Designing a minibinder against a Cucujiformia protein-disulfide reductase

This site on a protein-disulfide reductase from Cucujiformia mixes nonpolar and aromatic side chains with charged ones, many of them acidic, across several helices and loops. A binder has to cover the greasy surface while leaving the polar groups either water or a suitable partner.

Target sequence: MKDAEDSVPSVNTAKYLDEKVNIETLVGKHILTKDGQVISVCRHFKAKKILIYFFSAAWAPAIDVIARLKSLYVENLNRNTRMEIIFVSSDTDESTFNQYFAEQGPWCAIPFRSAICDELRWMYGITCLPQIIVIRTDGTVITRKGKDELESLGNNVIVCWAEYIQQ

Starting binder, a helical design of 84 residues: SRRERIKREIQRMMARFKGISQDPNFRLLVFLLLRSEDEKKIQKLKRKILGILEEAMEEAKKRGDEKYLKELEELKEAIRKYGQ

Co-folded model of the target and the binder:
């Protein structure tokens, strides 16, 4: 891509994002809880303001990231920062998906084989796993570097992400 | 279906083409378009996406970037056909 370096205005794409995004468009209508229940996204996110996408698969080594997310989840509950973690799986076998999700923390997952998983990976440009994308529930991106930030700041990162809860 | 075929065509272009196709806001608008089932929302999103593409095409013309302009024209036509 050749950029206009100086005097030529570039396309301002942000001005075309003038409406809030429906959370069901970002997650789907239903999600899977740790206990195996399928619940309503609209109802679950009613009081939530921040969505943490955890893009992973059983074949991607993520033990460290999962441990950090478990610790972060506890901190979110203690602070009531209104965050939710959603596992977005690249697993292609349901048994593998279930076993890997069982190893994770008490957050939610997009159900196995949901078409939105591929679409989210495409939209956020996910090319390697694991990755963490953090957004507000209205679609505004807080960070595309959530894995790096979590690794650098540990649980303190929750304060940084929570500062984006503004309305 | 025809809509599904065009959807996949748009996604392939978006993954391959450079420039505006890699812009996060543009990609979000296309993502919202391809997931929408509401015809009014589809037409509104198409208008926004096509507006961005027209602006990008004007910049490509000013720079004489004929390859990029051709890519933008292909994507524009696919977006126009989507939802018809």
């Amino acid at each position: 891509m050749k950029d206009a370096e100086d005097s030529v205005p570039s396309v301002n794409t942000a001005k075309y994002l003038d409406e809030k995004v429906n959370i069901e468009t970002l997650v789907g209508k239903h999600i899977l809880t740790k206990d195996g229940q399928v619940i309503s996204v609209c109802r679950h996110f009613k009081a939530k303001k921040i969505l943490i996408y955890f893009f992973s698969a059983a074949w991607a080594p993520a033990i460290d990231v999962i441990a950090r997310l478990k610790s972060l989840y506890v901190e979110n509950l203690n602070r009531n920062t209104r965050m939710e973690i959603i596992f977005v799986s690249s697993d292609t076998d349901e048994s593998t998906f279930n076993q890997y999700f069982a190893e994770q923390g008490p957050w939610c997952a997009i159900p196995f084989r949901s078409a939105i998983c591929d679409e989210l990976r495409w939209m956020y440009g996910i090319t390697c796993l694991p990755q963490i994308i953090v957004i507000r529930t209205d679609g505004t991106v807080i960070t595309r570097k959530g894995k790096d930030e979590l690794e650098s700041l540990g649980n303190n990162v929750i304060v940084c992400w929570a500062e984006y809860i503004q309305q | 279906s025809r809509r599904e075929r065009i959807k996949r065509e748009i996604q392939r272009m978006m993954a391959r083409f450079k420039g505006i196709s890699q812009d996060p806001n543009f990609r979000l608008l296309v993502f919202l378009l391809l997931r929408s089932e509401d015809e009014k929302k589809i037409q509104k999103l198409k208008r926004k996406i096509l507006g961005i593409l027209e602006e990008a095409m004007e910049e490509a013309k000013k720079r004489g970037d004929e390859k990029y302009l051709k890519e933008l024209e292909e994507l524009k036509e696919a977006i126009r056909k989507y939802g018809q």

All structures and outcomes here are computed predictions, with no affinity measurements behind them. Each step changes the current lead, meaning the best design so far, and is compared with it. Changed residues are always the binder's.

Step 1 is Ala15→Asn in helix 1, where alanine only grazes target Trp122. With this change, the predicted verdict for binding is improvement. Asn15 forms a hydrogen bond to Trp122, which a methyl side chain cannot do and which may account for the gain. This design becomes the current lead.

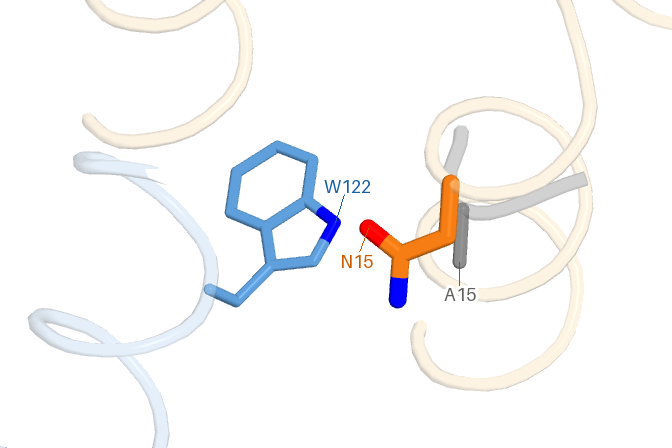
Ala15→Asn beside target Trp122, with the old side chain gray, the new one orange and the target blue. Throughout, dashed lines are the polar contacts of just the one model drawn; the discussion ignores those that don't recur across predictions.

Step 2 is Gln11→Val/Ile20→Thr. Gln11, in helix 1, rests against target Trp122 and makes a main-chain hydrogen bond to it, while loop residue Ile20 brushes target Val11 and Thr13. The mutant is expected to bind far less avidly and is dropped. The valine still meets Trp122 but lacks the hydrogen bond, and the threonine finds no lasting partner. Either change could be responsible.

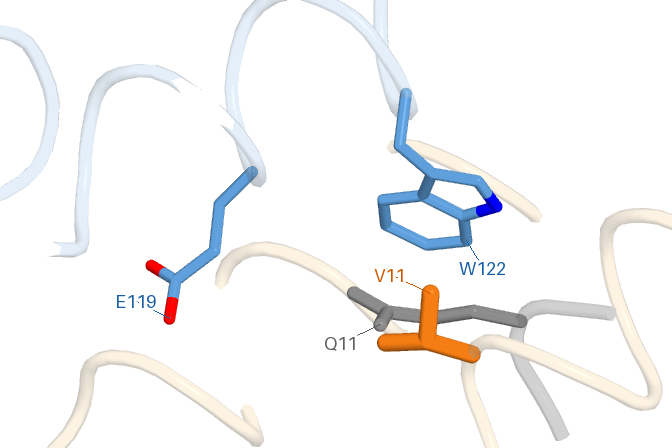
Gln11→Val with target Glu119 and Trp122.

Step 3, Asp23→Tyr, replaces a loop residue that touches and hydrogen-bonds to target Thr13. In the model, this form grips much less tightly, so it is discarded. The tyrosine lies against target Val8 instead, and binder Ile52 also loses Thr13. A bulky ring seems a poor substitute for a short acceptor beside that threonine.

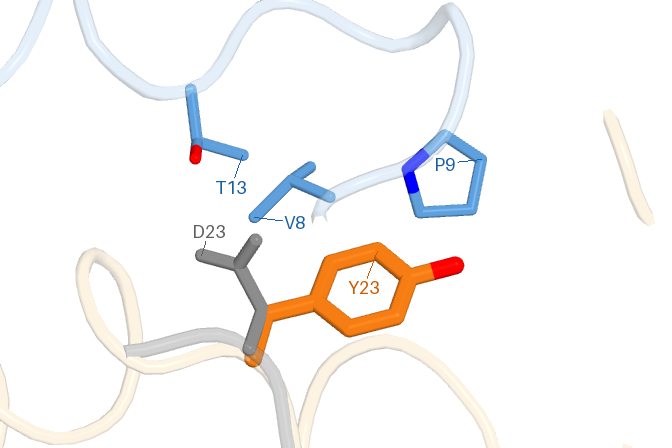
Asp23→Tyr with target Val8, Pro9 and Thr13.

Step 4 is Leu28→Asn/Glu55→Asp. Leu28, in helix 2, sits against target Leu17 and Met123. Glu55, in helix 3, touches target Val11, forms a salt bridge with Lys15 and hydrogen-bonds to Tyr16. The computed effect is strongly detrimental, and the current lead stands. Asn28 retains only Met123, and Asp55 only Val11. A polar amide in a greasy patch and an acid too short for its partners are both plausible causes.

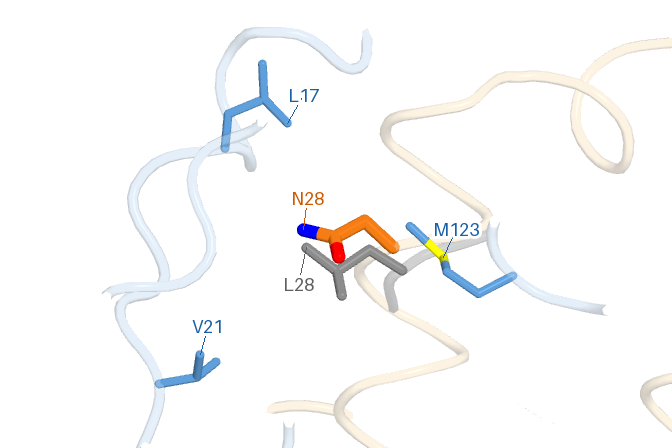
Leu28→Asn with target Leu17, Val21 and Met123.

Step 5, Ile20→Val, trims the loop side chain that skims target Val11 and Thr13. The variant is predicted to bind about as strongly and is not kept. Valine just reaches Thr13, and the missing carbon apparently contributes little.

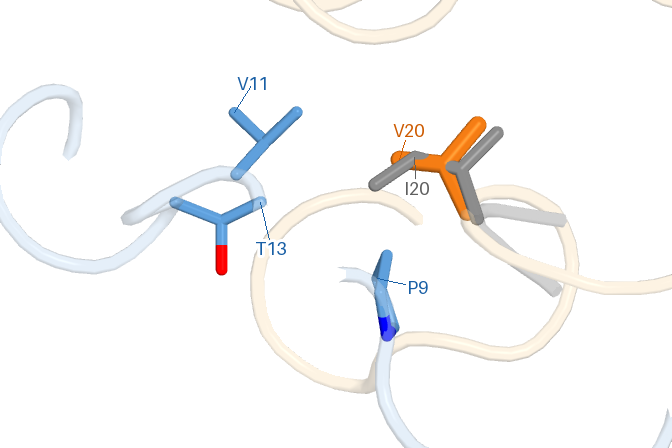
Ile20→Val with target Pro9, Val11 and Thr13.

Step 6 is Glu59→His in helix 3, where glutamate makes glancing contact with target Ser10. In summary, the prediction is a neutral change, so Glu59 stays. Histidine settles more fully against Ser10, but this contact seems too peripheral to matter.

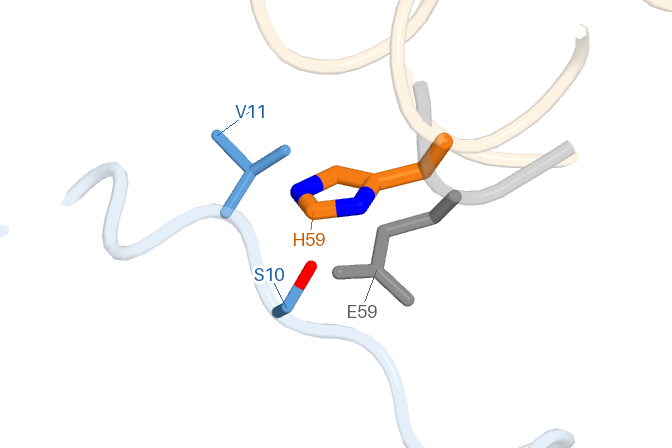
Glu59→His with target Ser10 and Val11.

Step 7 is Lys7→Arg in helix 1. The lysine lies along target Glu119 and forms a salt bridge with it. If arginine is introduced, the computed verdict is essentially no change, and Lys7 remains. Arginine preserves the salt bridge without the packing, suggesting that the positive charge is what counts.

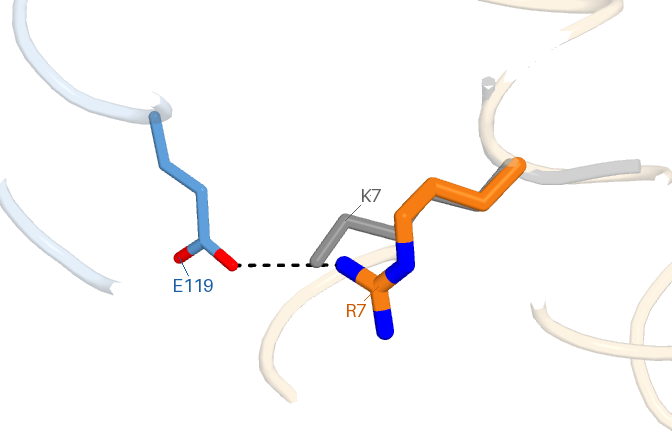
Lys7→Arg with target Glu119.

Step 8 is Gln11→Ala/Gly19→Ala. Gln11 leans on and hydrogen-bonds to target Trp122, whereas loop residue Gly19 has no regular partner. By prediction, the mutant should bind far less avidly, and it is rejected. Ala11 hardly reaches Trp122, and Ala19 grazes target Asp6 and Pro9. Together with step 2, this points to the loss of Gln11, although neither step isolates it.

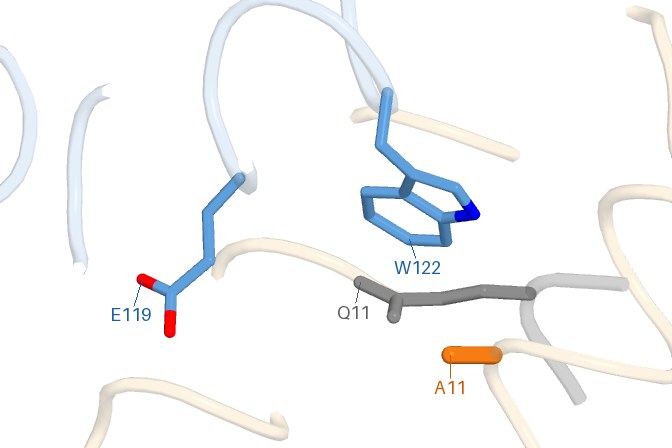
Gln11→Ala with target Glu119 and Trp122.

Step 9 is Gly19→His/Asn25→Asp. Gly19 makes no persistent contact, while Asn25, in helix 2, hydrogen-bonds to target Thr13 and nestles against it and Leu17. This form is modelled as gripping about as tightly and is not adopted. His19 stays free, and Asp25 keeps the packing without the hydrogen bond, which therefore looks dispensable.

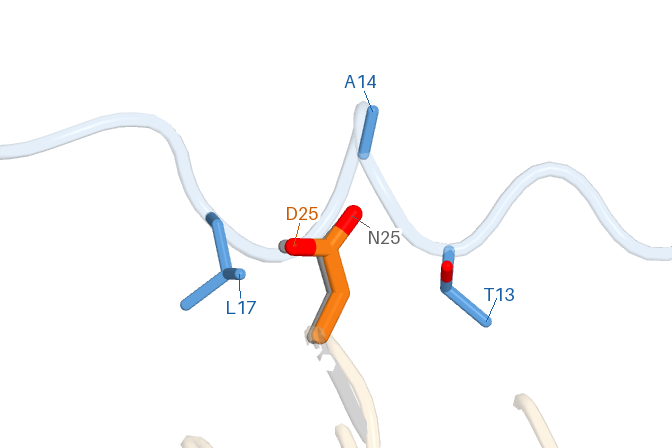
Asn25→Asp with target Thr13, Ala14 and Leu17.

Step 10, Asn15→Thr, replaces the asparagine hydrogen-bonded to target Trp122. The predicted effect on binding is detrimental, so Asn15 stays. Threonine also hydrogen-bonds to Trp122, so the contacts do not explain the difference. The geometry of the bond may matter.

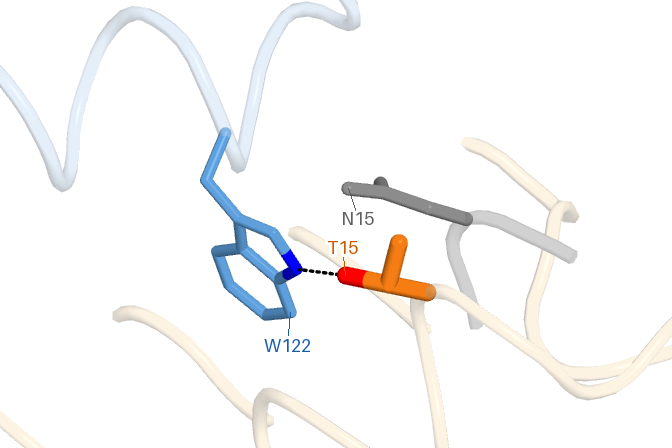
Asn15→Thr with target Trp122.

Step 11 is Leu28→Phe, at the leucine touching target Leu17 and Met123. The variant is expected to bind more strongly and becomes the current lead. The ring keeps Met123 and trades Leu17 for target Val21 and Leu26, while binder Phe31 loses target Thr25. A larger nonpolar side chain probably fills this hydrophobic patch more completely.

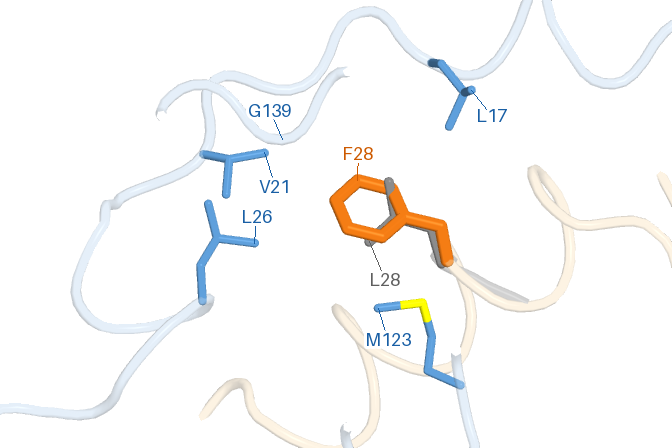
Leu28→Phe with target Leu17, Val21, Leu26 and Met123.

Step 12 is Arg27→Gln in helix 2. The arginine lies against target Trp122 and hydrogen-bonds to its backbone. The computed result is a large setback, and Arg27 is retained. Glutamine only skims target Trp122, Met123 and Arg144, and binder Gln11 loses its hydrogen bond too. Arginine's reach likely lets it cover the tryptophan and bond to the main chain at once.

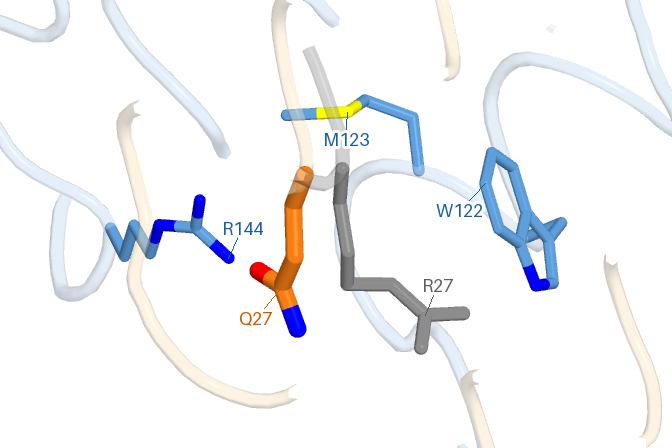
Arg27→Gln with target Trp122, Met123 and Arg144.

Step 13, Lys41→Glu, reverses a charge in helix 3 that has no stable partner on the target. The predicted verdict is little or no change, and the current lead stands. Glutamate finds no partner either, which presumably explains the tolerance.

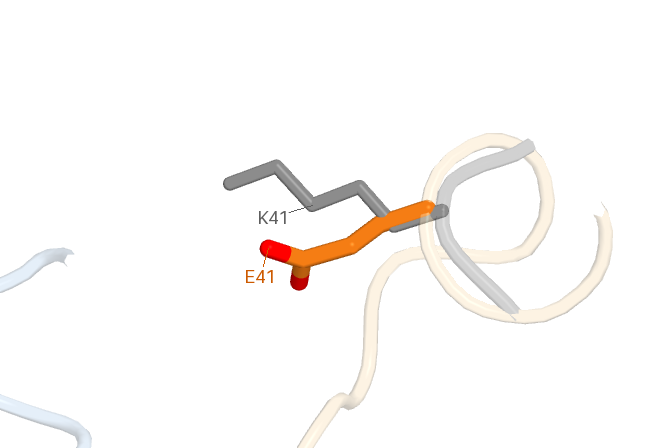
Lys41→Glu, with no target residue near enough to draw.

Step 14 is Leu34→Phe/Glu66→Lys, in helices 2 and 4, where neither old residue consistently meets the target. The mutant is predicted to bind more avidly, and both changes enter the current lead. Phe34 reaches target Trp122, Lys66 stays off the interface, and binder Arg35 loses its hydrogen bond to the backbone of target Thr25. The new aromatic contact is a plausible cause, but the two changes are not tested separately.

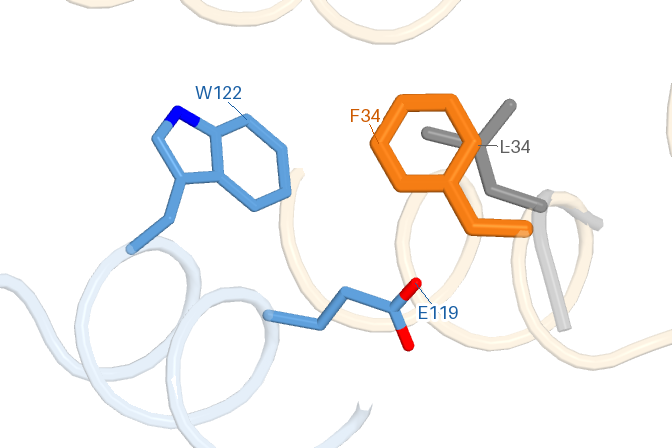
Leu34→Phe with target Glu119 and Trp122.

Step 15 is Ile20→Gln, at the loop residue in faint contact with target Val11 and Thr13. In the model this form grips about as tightly, so Ile20 stays. Glutamine lies against target Ser10 and Val11 and hydrogen-bonds to the latter's backbone, while binder Asp23 loses its packing with Thr13. The gains and the loss may cancel.

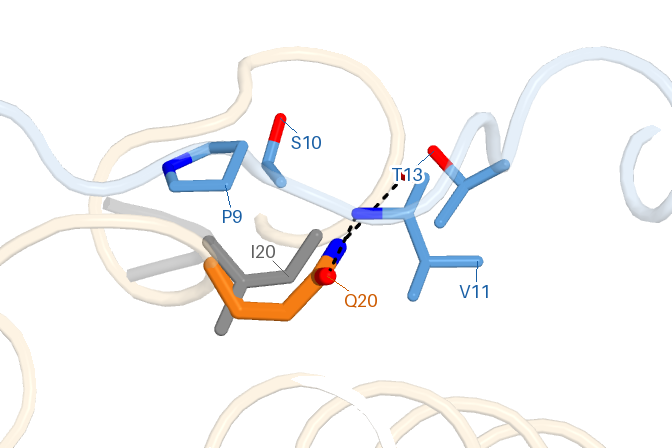
Ile20→Gln with target Pro9, Ser10, Val11 and Thr13.

Step 16 is Gly19→Tyr/Glu59→Leu, at two positions without lasting target contacts in the current lead. The computed effect is about neutral, and neither change is kept. Tyr19 remains unengaged, Leu59 meets target Pro9 and Ser10, and binder Arg63 meets target Val8. These additions may be offset, since binder Gln11 loses its hydrogen bond and binder Leu45 its contact with target Glu19.

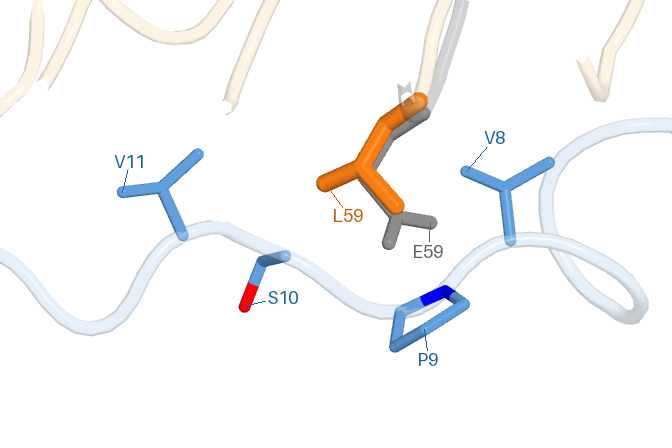
Glu59→Leu with target Val8, Pro9, Ser10 and Val11.

The best design overall is that of step 14, carrying Ala15→Asn/Leu28→Phe/Leu34→Phe/Glu66→Lys. It is predicted to bind far better than the starting design, and its interface is modelled with confidence.

Final sequence: SRRERIKREIQRMMNRFKGISQDPNFRFLVFLLFRSEDEKKIQKLKRKILGILEEAMEEAKKRGDKKYLKELEELKEAIRKYGQ

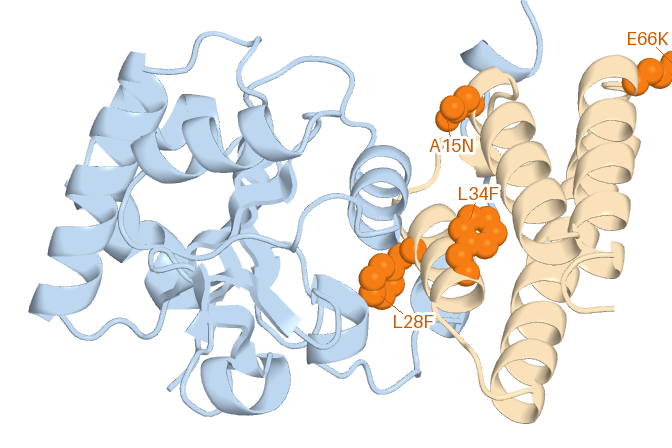
The final complex, with the target pale blue, the binder pale orange and the side chains that differ from the start as orange spheres.

The predictions favor a binder that surrounds target Trp122, with hydrogen bonds from Gln11, Asn15 and Arg27 and nonpolar cover from Met14, Val30 and Phe34. They also favor a large hydrophobic side chain at binder position 28, facing target Val21, Leu26 and Met123, with binder Leu29, Phe31 and Leu32 extending that surface. Around it, the preferred design pairs binder Asp23 with target Thr13, and binder Glu55 with target Lys15 and Tyr16. Positive side chains at binder positions 7, 35, 44 and 48 meet the target's acids.

The changes to avoid, on these predictions, are tyrosine at binder position 23, glutamine at 27 and threonine at 15. Paired changes also caution against shortening Gln11 or Glu55 and against making position 28 polar. Extra contacts from binder positions 20 and 59 to the target's N-terminal loop bring no net predicted benefit.